The target is a PAS fold-4 domain-containing protein, possibly a single domain of it.

Target sequence: MSTAVWDLRTDQVSWQPEVYRLLGRDPRLGPLSLDQLLRADRPTLRRVVTSALLRGQAESGLVPIEQPGDEPRHLQVTGVPMLDQDGQVTALRMSLRQLA

Starting nanobody, numbered sequentially along the chain: QVQLVESGGGLVQPGGSLRLSCAASGFTISDKFMYWVRQAPGKGPEWLSHMLGPDGFTKYTDSVKGRFTISRDNAKNTLYLQMNSLKPDDTAVYYCVAFIFNGGLRIYWGQGTQVTVSS

All structures and binding effects described here were computed, and none was measured.

## Trial 1: L105I

L105I made the nanobody a far poorer predicted binder. In CDR3, Leu105 had rested against the target's Leu8, Leu53 and Val89, forming a backbone hydrogen bond with Val89. Isoleucine gave no reliable pose. It is equally hydrophobic, but its branch next to the backbone may have fitted badly.

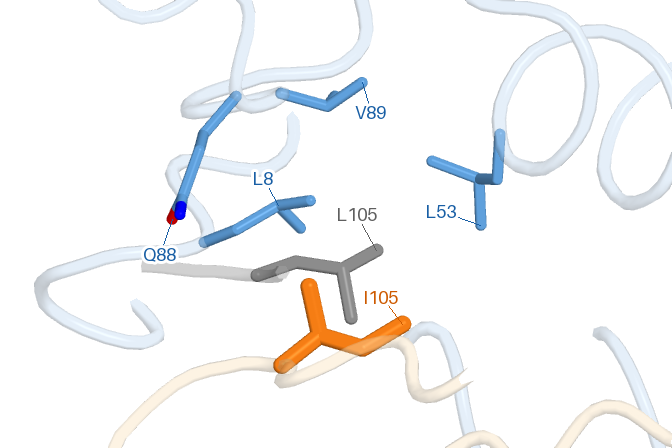
L105I, with the old side chain gray, the new one orange, and the target's Leu8, Leu53, Gln88 and Val89 blue. Only one of the repeated predictions is pictured each time, with dashes for its possible hydrogen bonds; the discussion ignores those that don't recur across predictions.

## Trial 2: L105Y

With L105Y, the modelled interaction got weaker. Tyrosine lay against the target's Leu8 and Leu34, and its backbone bonded to Leu8 instead of Val89. The neighboring binder residues Asn102 and Arg106 lost hydrogen bonds, suggesting that the ring displaced the loop. Leu105 stayed.

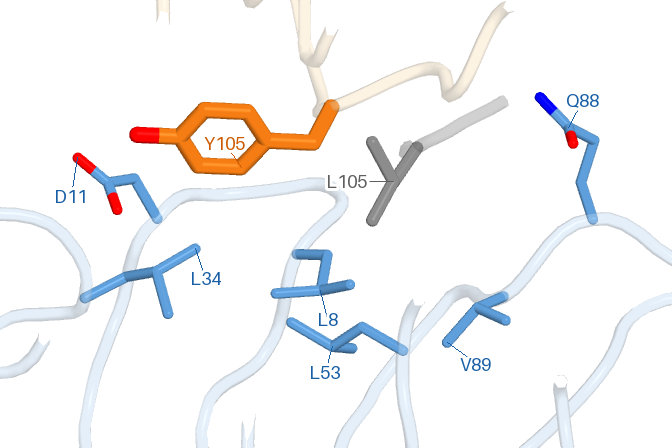
L105Y near the target's Leu8, Leu34, Leu53 and Val89.

## Trial 3: F57Q

F57Q gave a better predicted binder and was carried forward. Phe57 in CDR2 had leaned on the target's Arg39, whereas glutamine made no lasting contact. The pose shifted, breaking binder Asp55's salt bridge to Arg39, while binder Phe33, Tyr35 and Phe99 gained contacts with Arg39, Leu54 and Leu38, respectively. The benefit probably came from this reseating.

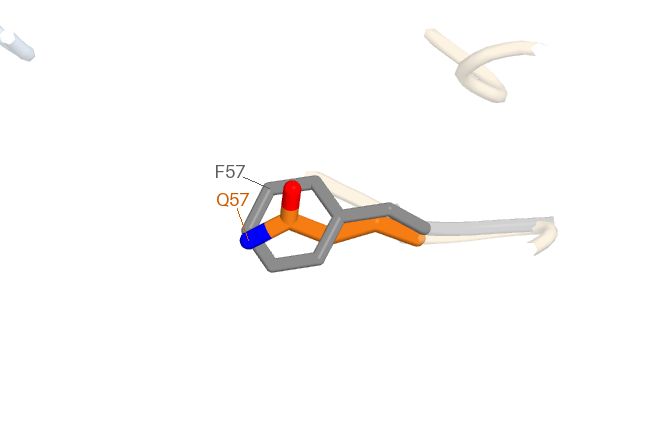
F57Q, with the old binder laid onto the new pose and no target residue close enough to draw.

## Trial 4: G104L

G104L weakened the modelled interaction relative to the best design so far. Gly104 in CDR3 had only grazed the target's Leu8 and Asp11. Leucine reached Arg9, Thr10 and Asp11, but binder Leu105, which in the shifted pose touched and hydrogen-bonded to Leu8, lost that hold. A hydrophobic side chain probably gained little on this polar patch.

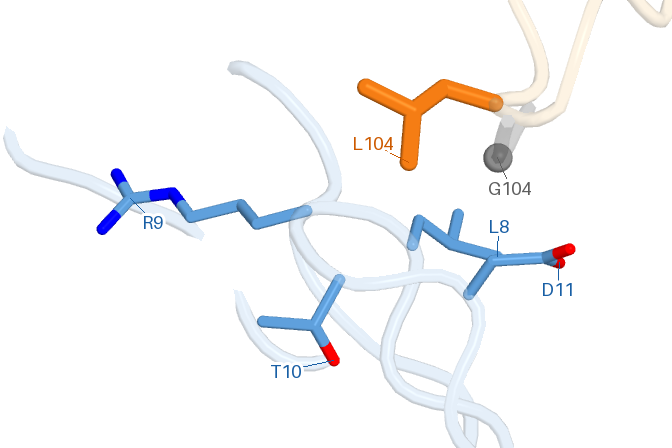
G104L beside the target's Leu8, Arg9, Thr10 and Asp11.

## Trial 5: F33Y

A much poorer predicted binder resulted from F33Y. Tyrosine kept this CDR1 position's contacts with the target's Leu38 and Arg39, though binder Val37 lost Leu54 and Phe99 lost Leu38. The added hydroxyl may have been hard to accommodate, but the contacts do not fully explain so large a drop.

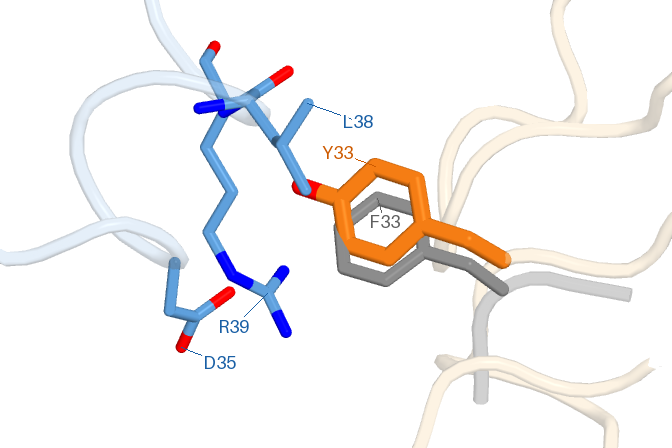
F33Y with the target's Asp35, Leu38 and Arg39.

## Trial 6: Y35L

The modelled interaction became weaker with Y35L. Tyr35 in CDR1 had covered the target's Thr50 and Leu54, while leucine only brushed Leu54. Binder Phe33 exchanged Arg39 for Thr50, and Val97 lost its packing against Leu54. The rearrangement apparently did not make up for the missing ring.

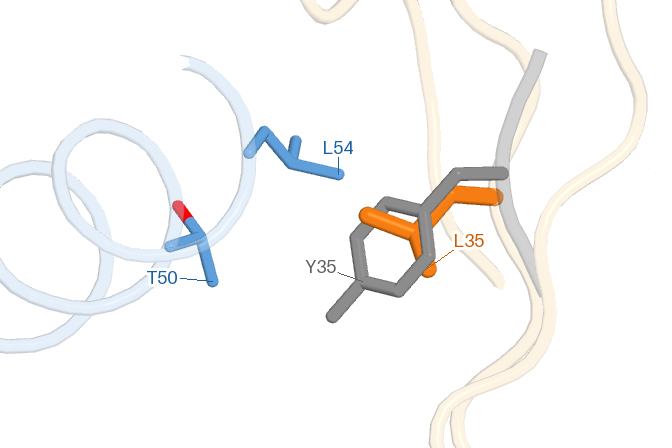
Y35L facing the target's Thr50 and Leu54.

## Trial 7: I107T

I107T produced a far poorer predicted binder. Ile107 in CDR3 had sat against the target's Leu53, and with threonine the complex could not be placed with confidence. A smaller, polar side chain plausibly made a poor partner for that leucine.

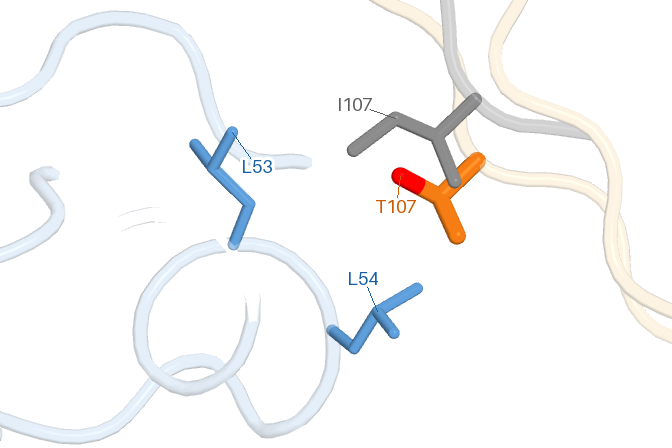
I107T near the target's Leu53 and Leu54.

## Trial 8: F101V

After F101V, the modelled interaction was much weaker. The ring of Phe101 in CDR3 had spanned the target's Leu34, Asp35 and Leu38. Valine left no dependable pose, probably because it was too short to cover this helical surface.

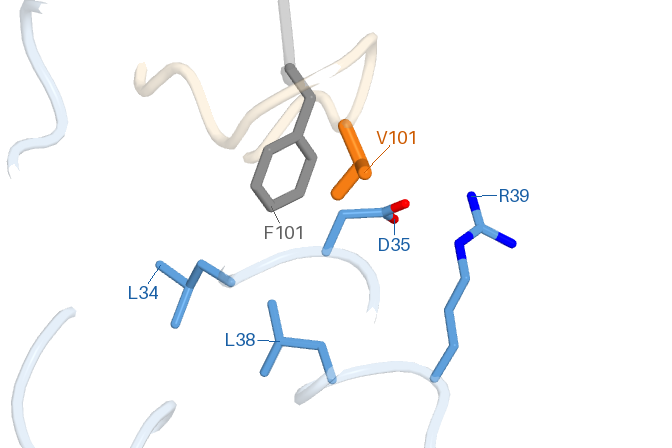
F101V with the target's Leu34, Asp35, Leu38 and Arg39.

## Trial 9: F99W

F99W also gave a far poorer predicted binder. Phe99 in CDR3 had nestled among the target's Leu38, Leu53 and Leu54. No trustworthy pose emerged with tryptophan, whose larger ring system may have overfilled this hydrophobic site.

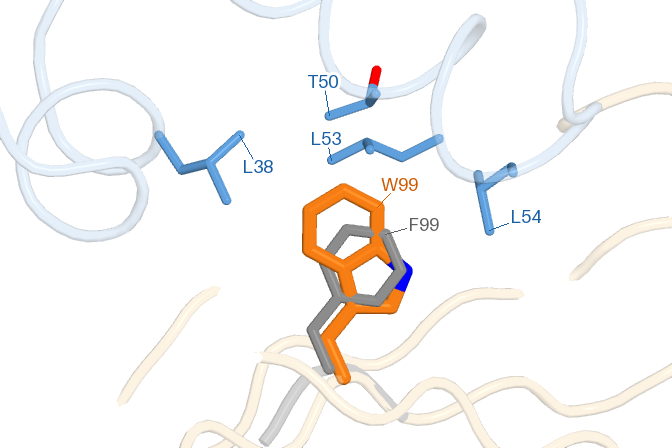
F99W among the target's Leu38, Thr50, Leu53 and Leu54.

## Trial 10: F33T

F33T greatly weakened the modelled interaction. Phe33 had lain across the target's Leu38 and Arg39, and threonine yielded no well-defined pose. Its short, polar side chain presumably could not replace the ring's broad nonpolar face.

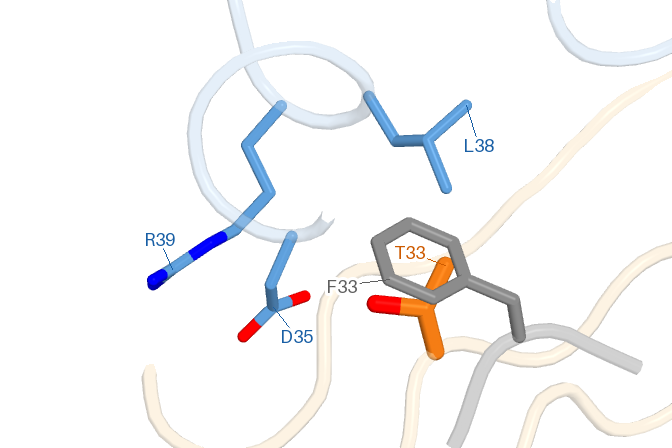
F33T near the target's Asp35, Leu38 and Arg39.

## Trial 11: Y35T

With Y35T, the modelled interaction got much stronger, and this became the best design so far. Threonine gave up tyrosine's contacts with the target's Thr50 and Leu54 and made no stable ones itself. Instead, binder Phe33 left Arg39 for Arg46 and Thr50, and His50 settled against Thr50.

Threonine may have made room for these neighbors to meet the target helix. Leucine had also shed the ring without helping, so the smaller size or the polarity of threonine probably mattered.

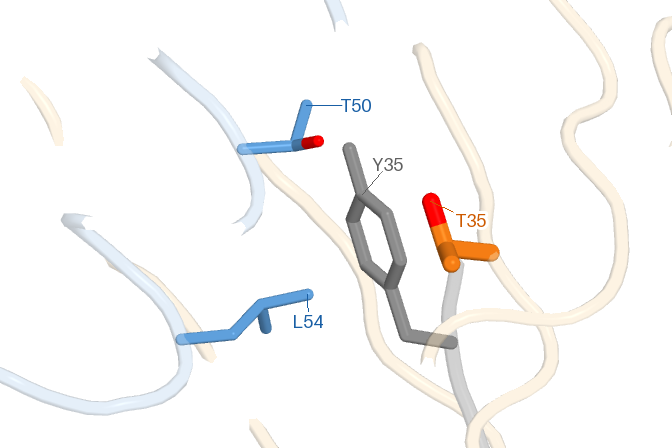
Y35T facing the target's Thr50 and Leu54.

## Trial 12: F33I

F33I was a poorer predicted binder than the best design so far. Phe33 now bridged the target's Leu38, Arg46 and Thr50, but isoleucine reached only Leu38. Binder His50 gained a hydrogen bond to Thr50, while Asp31 lost one to Arg39. Hydrophobicity without the ring's reach seemed insufficient.

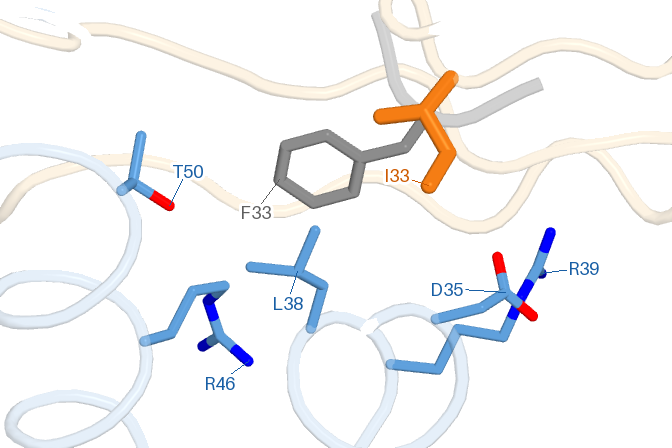
F33I with the target's Leu38, Arg39, Arg46 and Thr50.

## Trial 13: K59Q

K59Q strengthened the modelled interaction and was kept. Lys59 in CDR2 had placed its positive charge close to the target's Arg46. Neutral glutamine still lay against Arg46, but also hydrogen-bonded to it and to the backbone of Pro43. Binder Trp47 gained contacts with Arg47 and Ser51. Trading repulsion for hydrogen bonds likely explained the gain.

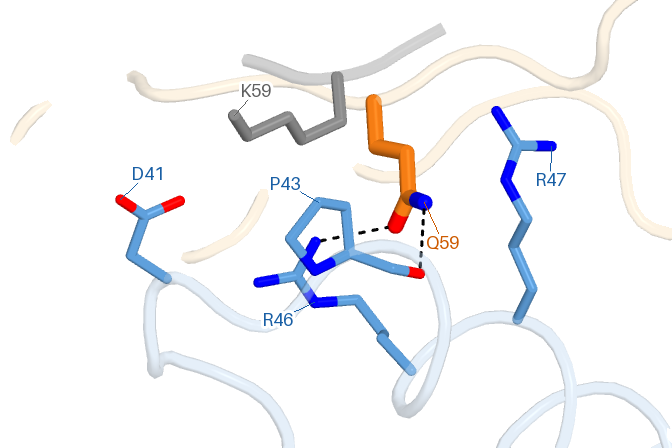
K59Q beside the target's Asp41, Pro43, Arg46 and Arg47.

## Trial 14: V97Y

V97Y made a poorer predicted binder. At the base of CDR3, Val97 had been only lightly in touch with the target's Leu54. Tyrosine pressed against it, but binder Trp47 lost its packing on Ser51 and Leu54, and His50 lost its hydrogen bond to Thr50. The extra bulk may have pushed the helix away from them.

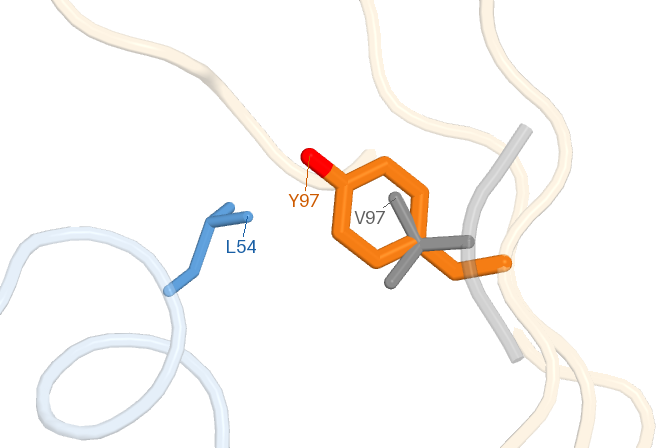
V97Y next to the target's Leu54.

## Trial 15: Q59Y

The modelled interaction was far weaker with Q59Y. Tyrosine retained contact with the target's Pro43 but lost glutamine's hydrogen bonds and its contact with Arg46. Binder Trp47 and His50 lost contacts too. Since tyrosine is also neutral, the glutamine amide probably contributed more than just removing a charge.

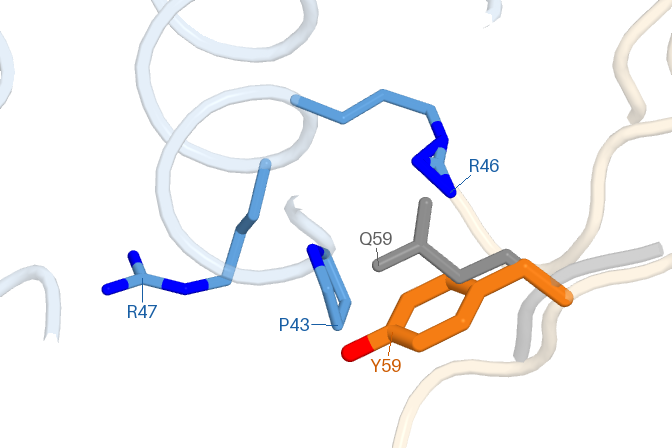
Q59Y with the target's Pro43, Arg46 and Arg47.

## Trial 16: F33L

F33L left the nanobody a poorer predicted binder. Like isoleucine, leucine held the target's Leu38 but missed Arg46 and Thr50, and binder Phe99 also lost Leu38. This again suggested a need for the flat phenyl ring.

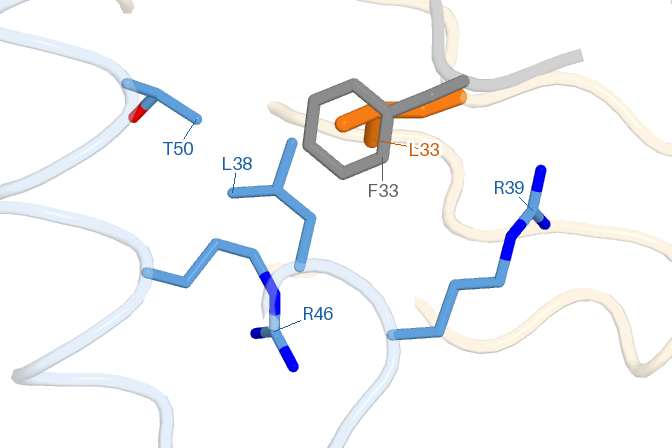
F33L near the target's Leu38, Arg39, Arg46 and Thr50.

## Trial 17: F99Y

With F99Y, the modelled interaction weakened sharply. Phe99 had been tucked against the target's Leu38, Leu53 and Leu54, and tyrosine gave no credible pose. Together with tryptophan, this suggested a site with little room for added bulk or a polar group.

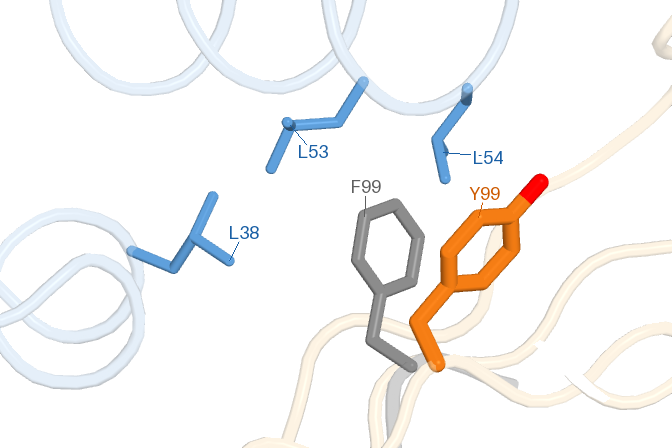
F99Y among the target's Leu38, Leu53 and Leu54.

## Trial 18: H50S

H50S left the modelled interaction about the same and was not adopted. His50 in CDR2 had touched the target's Arg46 and hydrogen-bonded to Thr50, while serine merely skimmed Thr50. Binder Trp47 moved from Ser51 to Thr50, and Pro45 gained packing against Arg55, perhaps offsetting the loss.

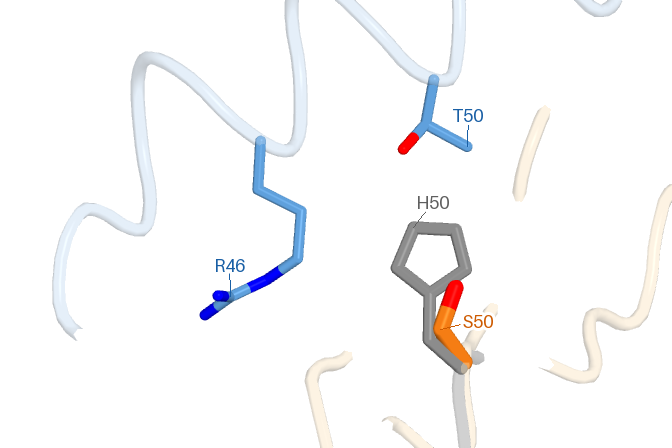
H50S with the target's Arg46 and Thr50.

## The final design

The best design overall carried Y35T+F57Q+K59Q. It was a far better predicted binder than the starting nanobody, with a confidently modelled interface.

Final sequence: QVQLVESGGGLVQPGGSLRLSCAASGFTISDKFMTWVRQAPGKGPEWLSHMLGPDGQTQYTDSVKGRFTISRDNAKNTLYLQMNSLKPDDTAVYYCVAFIFNGGLRIYWGQGTQVTVSS

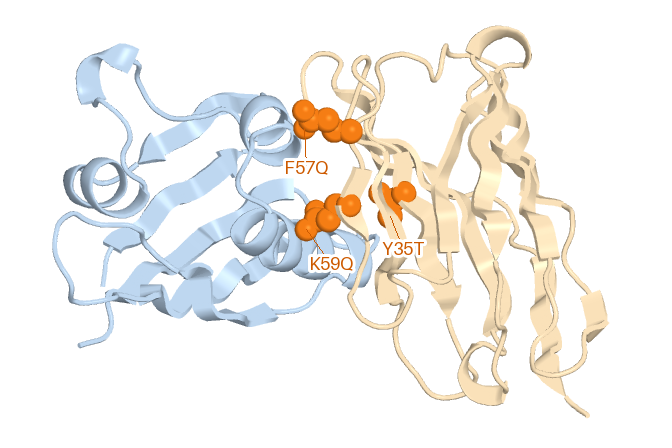
The final complex, with the target pale blue, the binder pale orange and the changed side chains as orange spheres.

## What this target wants

The predictions favored phenylalanine at binder positions 33, 99 and 101, covering the target's helical surface at Leu34, Leu38, Thr50, Leu53 and Leu54. Every replacement tried there, whether smaller, larger or more polar, weakened the modelled interaction. They also favored leucine at 105, against the target's Leu8, and isoleucine over threonine at 107. Framework residues Val37, Trp47 and Trp109 further enclosed Leu54, though none was varied.

Along the target's arginine-rich edge, the predictions favored a neutral hydrogen-bonding glutamine at binder position 59, opposite Pro43 and Arg46, while binder Asp62 formed a salt bridge with Arg47. Threonine at 35 and glutamine at 57 were preferred to the original rings despite making no lasting target contact, and position 50 tolerated either histidine or serine.

The predictions argued against a positive charge facing Arg46, a hydroxyl on the rings at 33 or 99, and added bulk at 97 or 104, where new contacts came at the expense of existing ones.